User: The target is an HTH hxlR-type domain-containing protein from Bacillales.

Target sequence: MRPKLKHTYQIPSEATLDVLGGKWKTLILCQLYYGPKRTSELKKQMPDISQKILTQQLRELEEDGIVIRTVYSQVPPKVEYELSELGESLKPIMDLMCEWGERYLRGEIPGK

Starting minibinder: SFEVLEILKRNYPQYEPQLRFQMAMPGLFDPESLLRQAKVILEDISKEDSPKAREAAEALRKLIAELEAQIAQ

The two are predicted to dock like this:
């Protein structure tokens, strides 16, 4: 199932950048590579983000179909986030961005 | 240096992606943010008393020292 498009895009990569907008969403995705995380676990590994902003970023990722939010009944209530199938499909893209950046910073020819 | 990423990927792979991503994109992630991230990881790893934890902690301390010197410039 494809998510509903938010804009008319001139270049397909614009949709990718729109979904990953800002530095916080990429950091959240990196943390979710290794399974579900609670909001408190995400916050711990993102010391510069406020609780309000983290909640907003997670809501946007859920709305875009990138993460799945699960609520468990307990005291205190537990909310976990994990990558959806669509969210998992972004892993190779993120890895290639890192690989390219690393080689660029070392002065190497990426992809060769 | 990317030595810390190699060590983390081998023994603490759960910490490698967020650190790697920030290091690969210095125009988006400033050195102060990377420094704070490295310190949080170091705190977590330092709870374990093992040879692999000591190796990773030493690599993180080297990264932290490098970042602190860079920020002080």
């Amino acid at each position: 199932m494809r998510p509903k498009l938010k804009h008319t895009y001139q270049i397909p990569s614009e949709a990718t950048l729109d979904v990953l907008g800002g530095k916080w969403k990429t950091l959240i995705l990196c943390q979710l590579y290794y399974g579900p995380k609670r909001t408190s676990e995400l916050k711990k590994q993102m010391p510069d983000i406020s609780q309000k902003i983290l909640t907003q970023q997670l809501r946007e990722l859920e709305e875009d179909g990138i993460v799945i939010r699960t609520v468990y009944s307990q005291v205190p209530p537990k909310v976990e986030y994990e990558l959806s199938e669509l969210g998992e499909s972004l892993k190779p893209i993120m890895d290639l961005m890192c690989e390219w950046g690393e080689r660029y910073l070392r002065g190497e020819i990426p992809g060769k | 240096s990317f030595e810390v990423l190699e060590i983390l990927k081998r023994n603490y792979p759960q910490y490698e992606p967020q650190l790697r991503f920030q290091m690969a994109m210095p125009g988006l992630f400033d050195p102060e943010s990377l420094l704070r991230q490295a310190k949080v990881i170091l705190e977590d790893i330092s709870k374990e008393d093992s040879p692999k934890a000591r190796e990773a902690a030493e690599a993180l301390r080297k990264l932290i020292a490098e970042l602190e010197a860079q920020i002080a410039q």

All structures and binding outcomes here are computed rather than measured.

True or false: mutating the binder's Phe21 to Met and Met25 to Phe strengthens predicted binding.

Expert: False; predicted binding gets weaker, so the starting design stays. The binder's Phe21, in helix 2, nestles against the target's Thr26, Cys30, Met94, Met97 and Cys98, while Met25 in the following loop touches target Met97. The variant cannot be placed reliably. A flexible methionine may fill that largely nonpolar patch less well than a ring, though the two mutations are not separated.

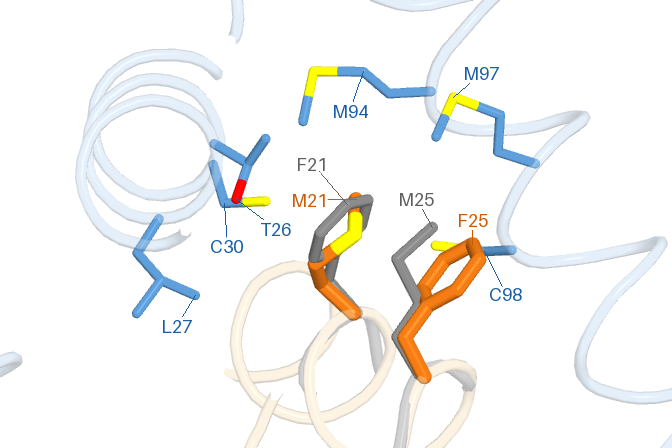
Phe21 to Met and Met25 to Phe, with old side chains gray, new ones orange, and target residues including Cys30, Met94 and Met97 blue. Throughout, dashed lines are the polar contacts of just the one model drawn; the description keeps to bonds found in a majority of the models.

User: Is the variant with Pro17 to Leu, Phe29 to Ile and Ile41 to Leu predicted to lose affinity?

Expert: Yes, predicted affinity drops. In the starting binder, Pro17 rests against the target's Cys30, Tyr33 and Tyr34, Phe29 lies on target Lys23 and Leu27, and Ile41 grazes target Gln45. Reshaping the first two could spoil their fit, but there is no dependable model of the new contacts.

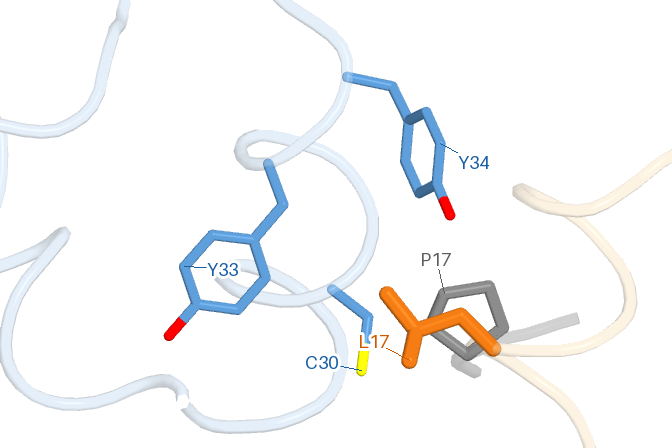
Pro17 to Leu beside the target's Cys30, Tyr33 and Tyr34.

User: Do Gln22 to Met and Lys39 to Arg enhance modelled binding?

Expert: Yes, they greatly enhance modelled binding, and this becomes the best design so far. Binder position 22, in helix 2, contacts the target's Leu27 before and after, and methionine plausibly suits that greasy neighbour better than a polar amide does. Position 39, in helix 3, has no lasting target contact either way. Elsewhere, the binder's Gln18 gains contact with target Leu27 and hydrogen bonds to target Gln31 and the Gln45 backbone, while binder Gln37 loses its bond to that backbone. Neither mutation can take sole credit.

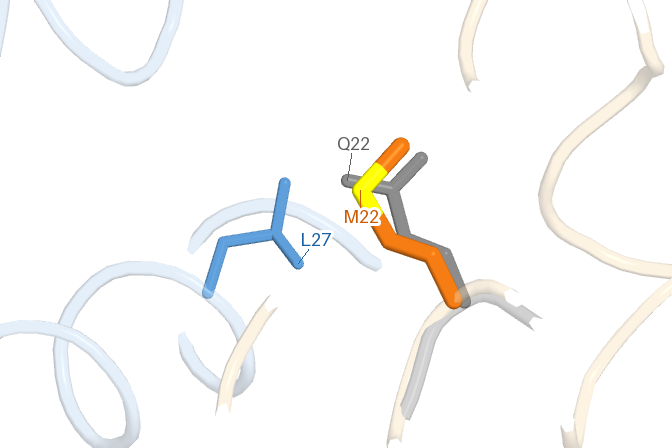
Gln22 to Met beside the target's Leu27.

User: True or false: adding Leu5 to Met, Pro17 to Val and Met23 to Leu strengthens computed binding.

Expert: False; computed binding gets much weaker. The binder's Leu5 and Met23 only brush the target's Glu102 and Leu105, respectively, whereas Pro17 sits against target Cys30, Tyr33 and Tyr34. Losing proline's compact ring is a reasonable suspect, although the variant's placement is too uncertain to confirm it.

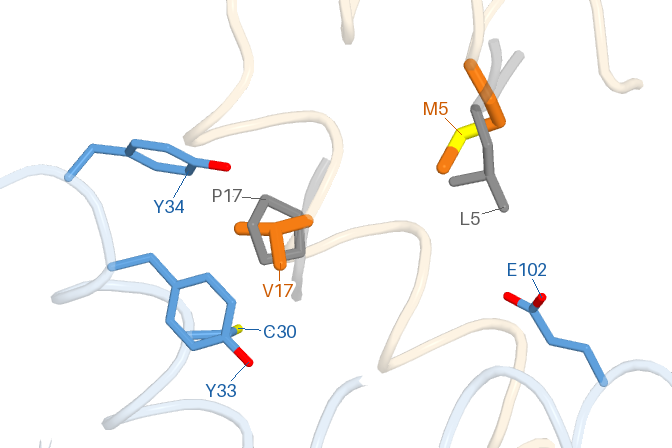
Pro17 to Val and Leu5 to Met with the target's Cys30, Tyr33, Tyr34 and Glu102.

User: Does the design with Phe21 to Pro and Pro26 to Gly lose predicted affinity?

Expert: Yes, much of its predicted affinity is lost, and no clear binding arrangement emerges. The mutations remove the binder's ring against target Thr26, Cys30, Met94 and Cys98, along with the loop side chain against target Leu105. Proline may also distort helix 2, and glycine may loosen the loop.

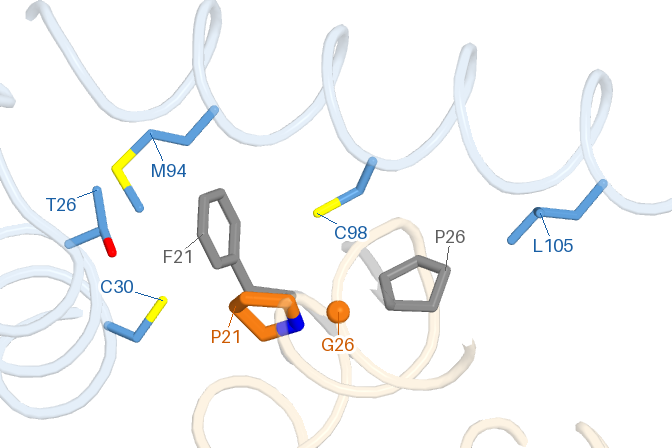
Phe21 to Pro and Pro26 to Gly, overlaid on the earlier pose, near target Cys30, Met94 and Leu105.

User: Are Ser33 to Gln and Arg36 to Phe expected to enhance binding?

Expert: No, they are expected to reduce it sharply. Both helix 3 residues engage the target's Asp48, Ser33 through a hydrogen bond and Arg36 through packing and a salt bridge. The new contacts are unresolved, but phenylalanine cannot pair with a carboxylate's charge, and glutamine may be too long to replace serine.

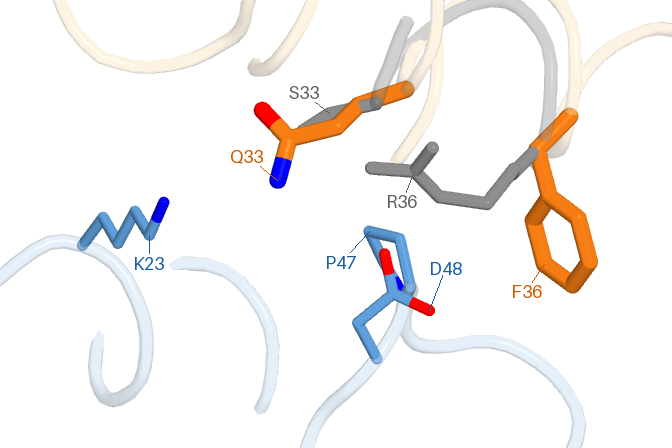
Arg36 to Phe and Ser33 to Gln near the target's Pro47 and Asp48.

User: True or false: Phe2 to Gln, Met23 to Arg and Pro26 to Glu strengthen modelled binding.

Expert: False; modelled binding is far weaker, with no trustworthy placement. The binder's Phe2, in helix 1, leans on target Glu102, while Pro26 and, marginally, Met23 touch target Leu105. Putting charges beside that leucine probably sacrifices nonpolar contact, and losing the Phe2 ring may add to the cost.

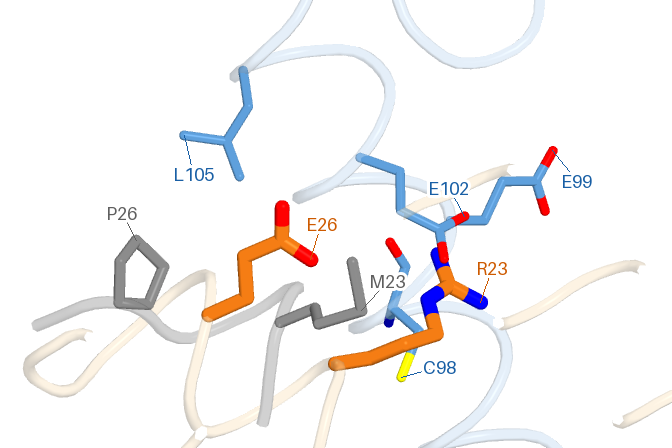
Met23 to Arg and Pro26 to Glu, overlaid on the earlier pose, near target Glu102 and Leu105.

User: Does the variant with Gln18 to Asn and Phe21 to Leu lose computed affinity?

Expert: Yes, computed affinity falls steeply. The binder's Gln18 hydrogen-bonds to target Gln31 and the Gln45 backbone, and asparagine, a carbon shorter, may not reach them. Leucine likewise offers less surface than Phe21 to the target patch around Cys30 and Met94. Both explanations are inferences, since the variant has no settled position.

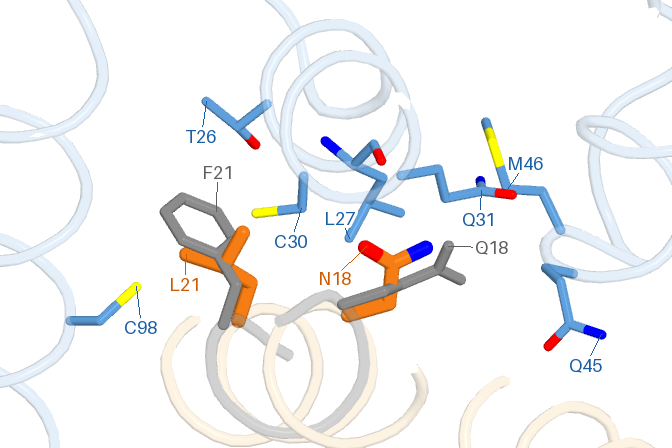
Phe21 to Leu and Gln18 to Asn with the target's Cys30, Gln31 and Gln45.

User: Do Met22 to Ser, Met25 to Phe and Ile41 to Leu enhance predicted binding?

Expert: No, they greatly reduce predicted binding. Where the binder's Met22 lies against target Leu27, the small, polar serine hardly reaches it. Phe25 keeps the contact with target Met97, and Leu41 skims target Gln45 as isoleucine does. Binder Gln37 also loses its hydrogen bond to Gln45. That loss and the thinner cover over Leu27 are plausible causes.

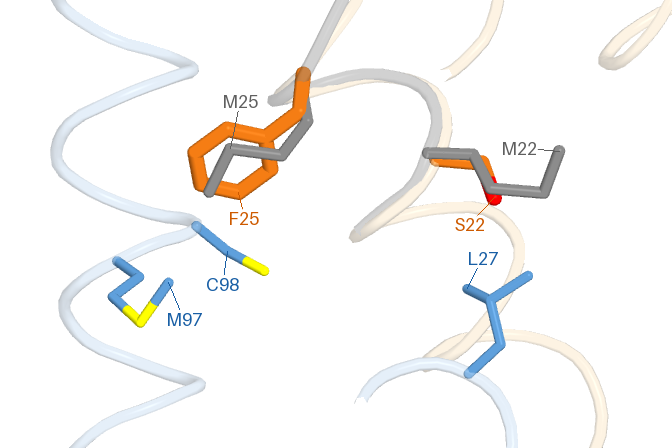
Met25 to Phe and Met22 to Ser with the target's Leu27, Met97 and Cys98.

User: True or false: Ile7 to Val, Met25 to Phe and Pro31 to Arg strengthen predicted binding.

Expert: True, predicted binding improves, and these mutations join Met22 and Arg39 in the best design so far. The binder's Phe25 takes over methionine's contact with target Met97, and aromatic rings often pair well with sulfur-containing side chains. Binder positions 7 and 31 make no persistent target contact before or after, while Tyr15 newly meets target Gln45. The ring may help, but it is not tested alone and also appears in designs predicted to bind more weakly.

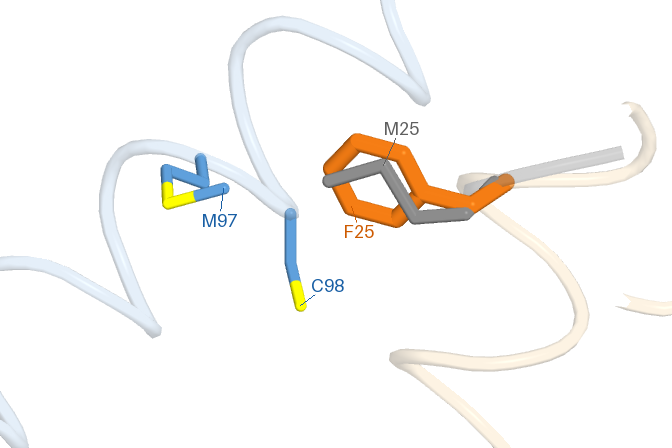
Met25 to Phe beside the target's Met97 and Cys98.

User: Is the design with Phe2 to Ser and Gln18 to Lys expected to lose affinity?

Expert: Yes, a large loss is expected, and the binder's position becomes uncertain. Its Phe2 covers target Glu102 and Arg106, which serine is probably too small to do. Its Gln18 amide can both donate and accept hydrogen bonds, whereas lysine only donates and would bring a charge between target Leu27, Gln31 and Gln45.

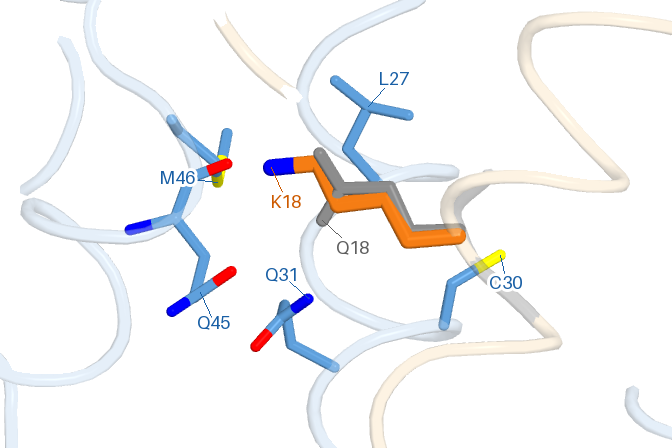
Gln18 to Lys, overlaid on the earlier pose, near target Leu27, Gln31 and Gln45.

User: Do Pro13 to Phe, Gln14 to Gly and Phe25 to Thr enhance computed binding?

Expert: No, they reduce computed binding substantially. The binder's Pro13 rests on target Tyr34, Gln14 just reaches that ring, and Phe25 meets target Met97. Added bulk and a flexible glycine could unsettle helix 2, while threonine offers Met97 less nonpolar surface. No reliable complex is available to distinguish these possibilities.

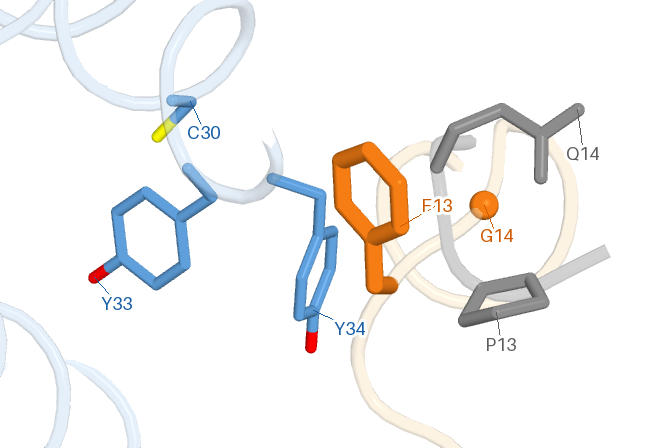
Pro13 to Phe and Gln14 to Gly, overlaid on the earlier pose, near target Tyr33 and Tyr34.

User: True or false: Gln18 to Met, Pro26 to Glu and Val40 to Gln strengthen modelled binding.

Expert: False; modelled binding weakens greatly, leaving the new contacts unknown. Methionine cannot reproduce the binder's Gln18 hydrogen bonds to target Gln31 and Gln45. The other mutations put polar groups where compact nonpolar ones sit: Pro26 against target Leu105, and Val40 against target Lys44, Gln45 and Pro47. Any of these could contribute.

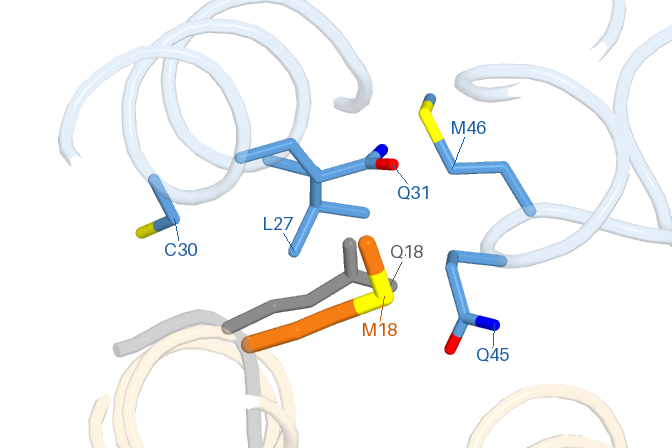
Gln18 to Met among the target's Leu27, Gln31 and Gln45.

User: Does the variant with Leu5 to Lys, Gln18 to Phe and Arg20 to Asn lose predicted affinity?

Expert: Yes, predicted affinity is far lower, and no convincing fit emerges. The binder's Arg20, in helix 2, lies along target Cys98 and forms a salt bridge with Glu102, which neutral asparagine cannot make. Phenylalanine also removes the hydrogen-bonding amide at binder position 18. Leu5 scarcely meets target Glu102, so its role is less clear.

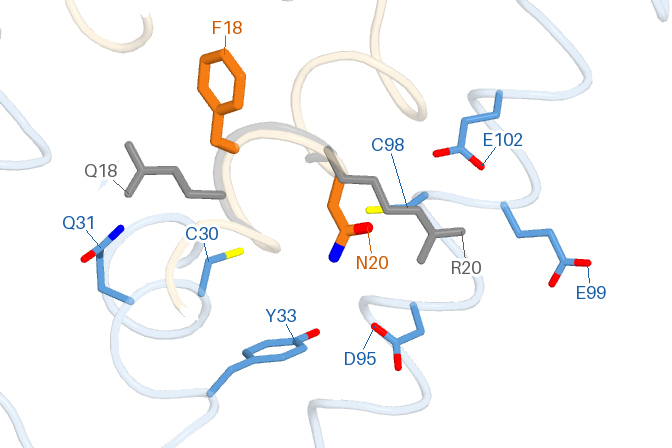
Gln18 to Phe and Arg20 to Asn, overlaid on the earlier pose, near target Gln31, Cys98 and Glu102.

User: Are Phe25 to Met and Gln37 to Leu predicted to enhance binding?

Expert: No, they are predicted to reduce it greatly. The binder's Met25 still contacts target Met97, but Leu37 only grazes target Gln45, where glutamine makes a hydrogen bond. Binder Val40 also loses contact with target Gln45 and Pro47. This suggests Gln37 helps seat helix 3, although the reversal at position 25 may share the blame.

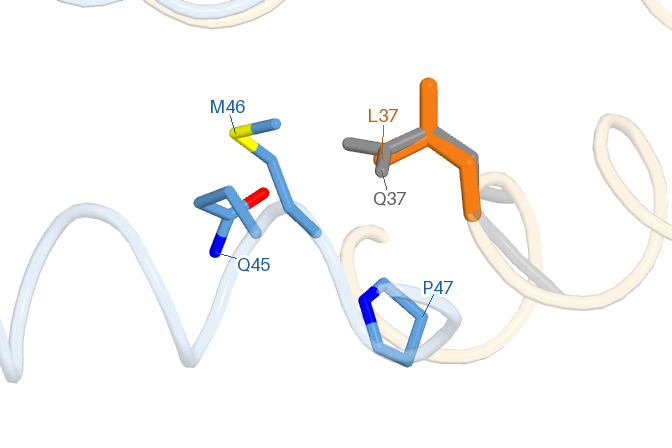
Gln37 to Leu beside the target's Gln45, Met46 and Pro47.

User: True or false: Pro17 to Arg, Arg20 to Val and Phe25 to Trp strengthen computed binding.

Expert: False; computed binding becomes much weaker. Valine gives up the binder's salt bridge to target Glu102. Arginine may crowd proline's place against target Cys30, Tyr33 and Tyr34, and tryptophan may be oversized beside target Met97, but with the binding geometry unresolved, crowding remains a guess.

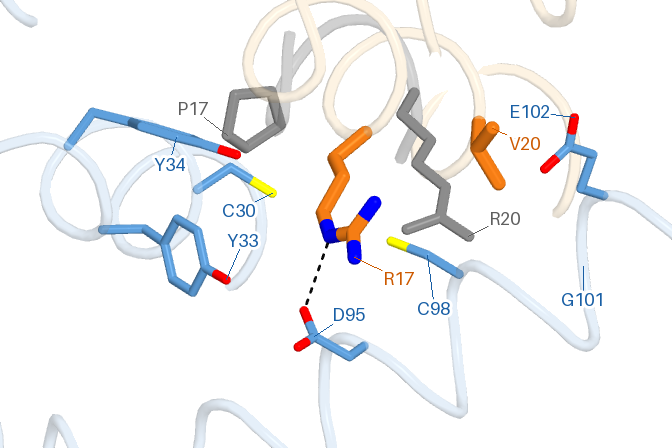
Pro17 to Arg and Arg20 to Val near the target's Tyr33, Tyr34, Cys98 and Glu102.

User: Does the design with Pro13 to Glu and Asp44 to Glu lose modelled affinity?

Expert: Yes, modelled affinity drops heavily, and the complex is poorly defined. The binder's Asp44, in helix 3, makes a salt bridge with target Lys44 and a hydrogen bond to target Gln45. Glutamate keeps the charge, but its extra length may misalign those bonds. Replacing the binder's Pro13 against target Tyr34 could matter just as much.

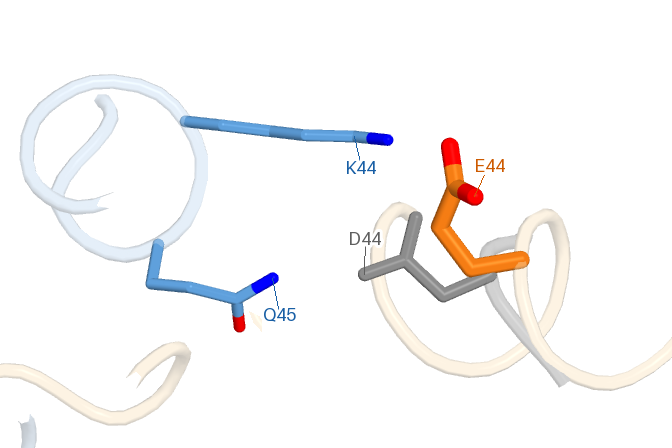
Binder Asp44 to Glu, overlaid on the earlier pose, beside target Lys44 and Gln45.

User: Do Pro17 to Leu and Leu28 to Phe enhance predicted binding?

Expert: No, they sharply reduce predicted binding, with no credible placement. The binder's loop residue Leu28 only brushes target Lys23, while Pro17 fits against target Cys30, Tyr33 and Tyr34. Every design replacing Pro17 fares worse, suggesting that its shape or rigidity matters, though other mutations always accompany it.

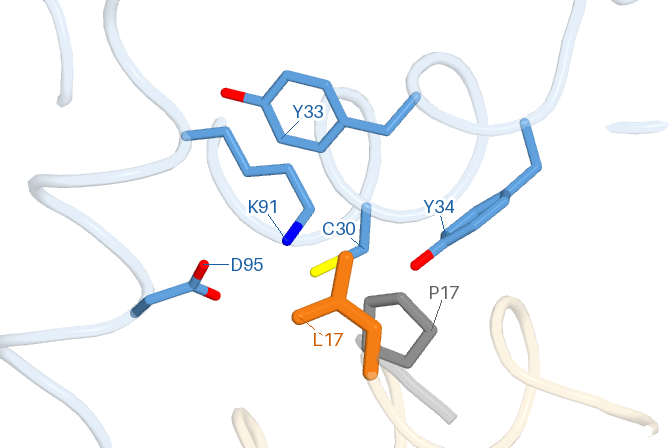
Pro17 to Leu near the target's Cys30, Tyr33 and Tyr34.

User: True or false: Met22 to Phe, Phe29 to Leu and Gln37 to Leu are expected to strengthen binding.

Expert: False; binding is expected to be far weaker. The binder's Met22 and Phe29 both contact target Leu27, with Phe29 also covering Lys23. Enlarging one and shrinking the other may upset that fit, and Leu37 cannot keep glutamine's hydrogen bond to target Gln45. The variant's own contacts cannot be assigned.

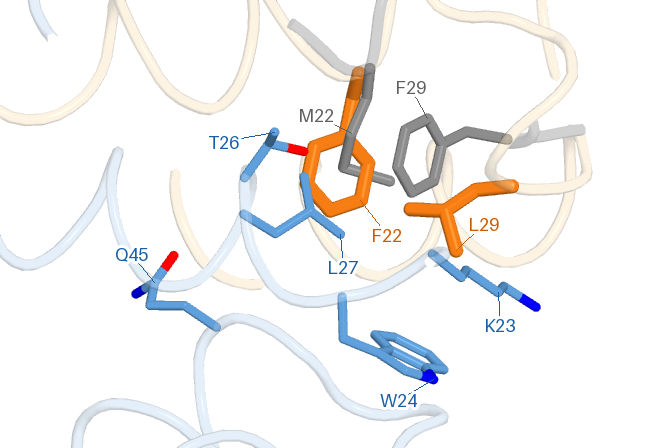
Phe29 to Leu and Met22 to Phe near the target's Lys23 and Leu27.

User: Which design is best overall, and what does this target want from a binder?

Expert: The best carries Ile7 to Val, Gln22 to Met, Met25 to Phe, Pro31 to Arg and Lys39 to Arg. It has a confidently modelled interface and is predicted to bind far better than the start.

Final sequence: SFEVLEVLKRNYPQYEPQLRFMMAFPGLFDRESLLRQARVILEDISKEDSPKAREAAEALRKLIAELEAQIAQ

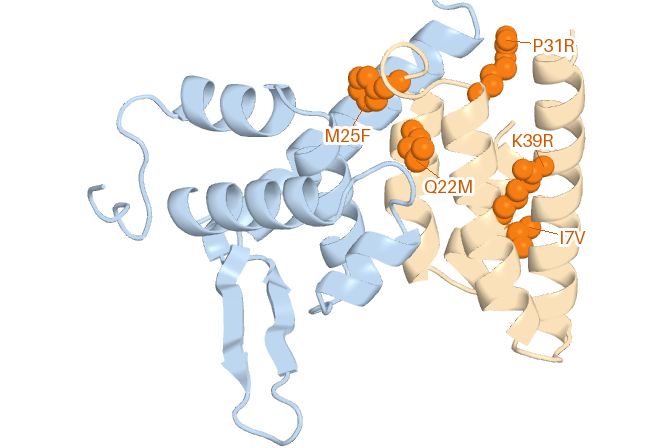
The whole final complex, with the target pale blue, the binder pale orange and side chains that differ from the start as orange spheres.

The predictions favor a nonpolar core built from the binder's helix 2 and the following loop. Aromatic Phe21 fills the target patch around Cys30, Met94 and Cys98, Met22 and Phe29 cover target Leu27, and Phe25 meets target Met97. Compact prolines at binder positions 13, 17 and 26 suit the target's tyrosines and Leu105.

Around that core, they favor polar side chains of matching reach: binder Gln18 for target Gln31 and the Gln45 backbone, Arg20 for target Glu102, Ser33 and Arg36 for target Asp48, Gln37 for target Gln45, and Asp44 for target Lys44 and Gln45.

They disfavor shrinking the core side chains, replacing those prolines, or trading hydrogen-bonding and charged partners for nonpolar ones, and even conservative swaps appear in designs predicted to bind much more weakly. Because the mutations always come in groups, each preference at a single position remains an inference.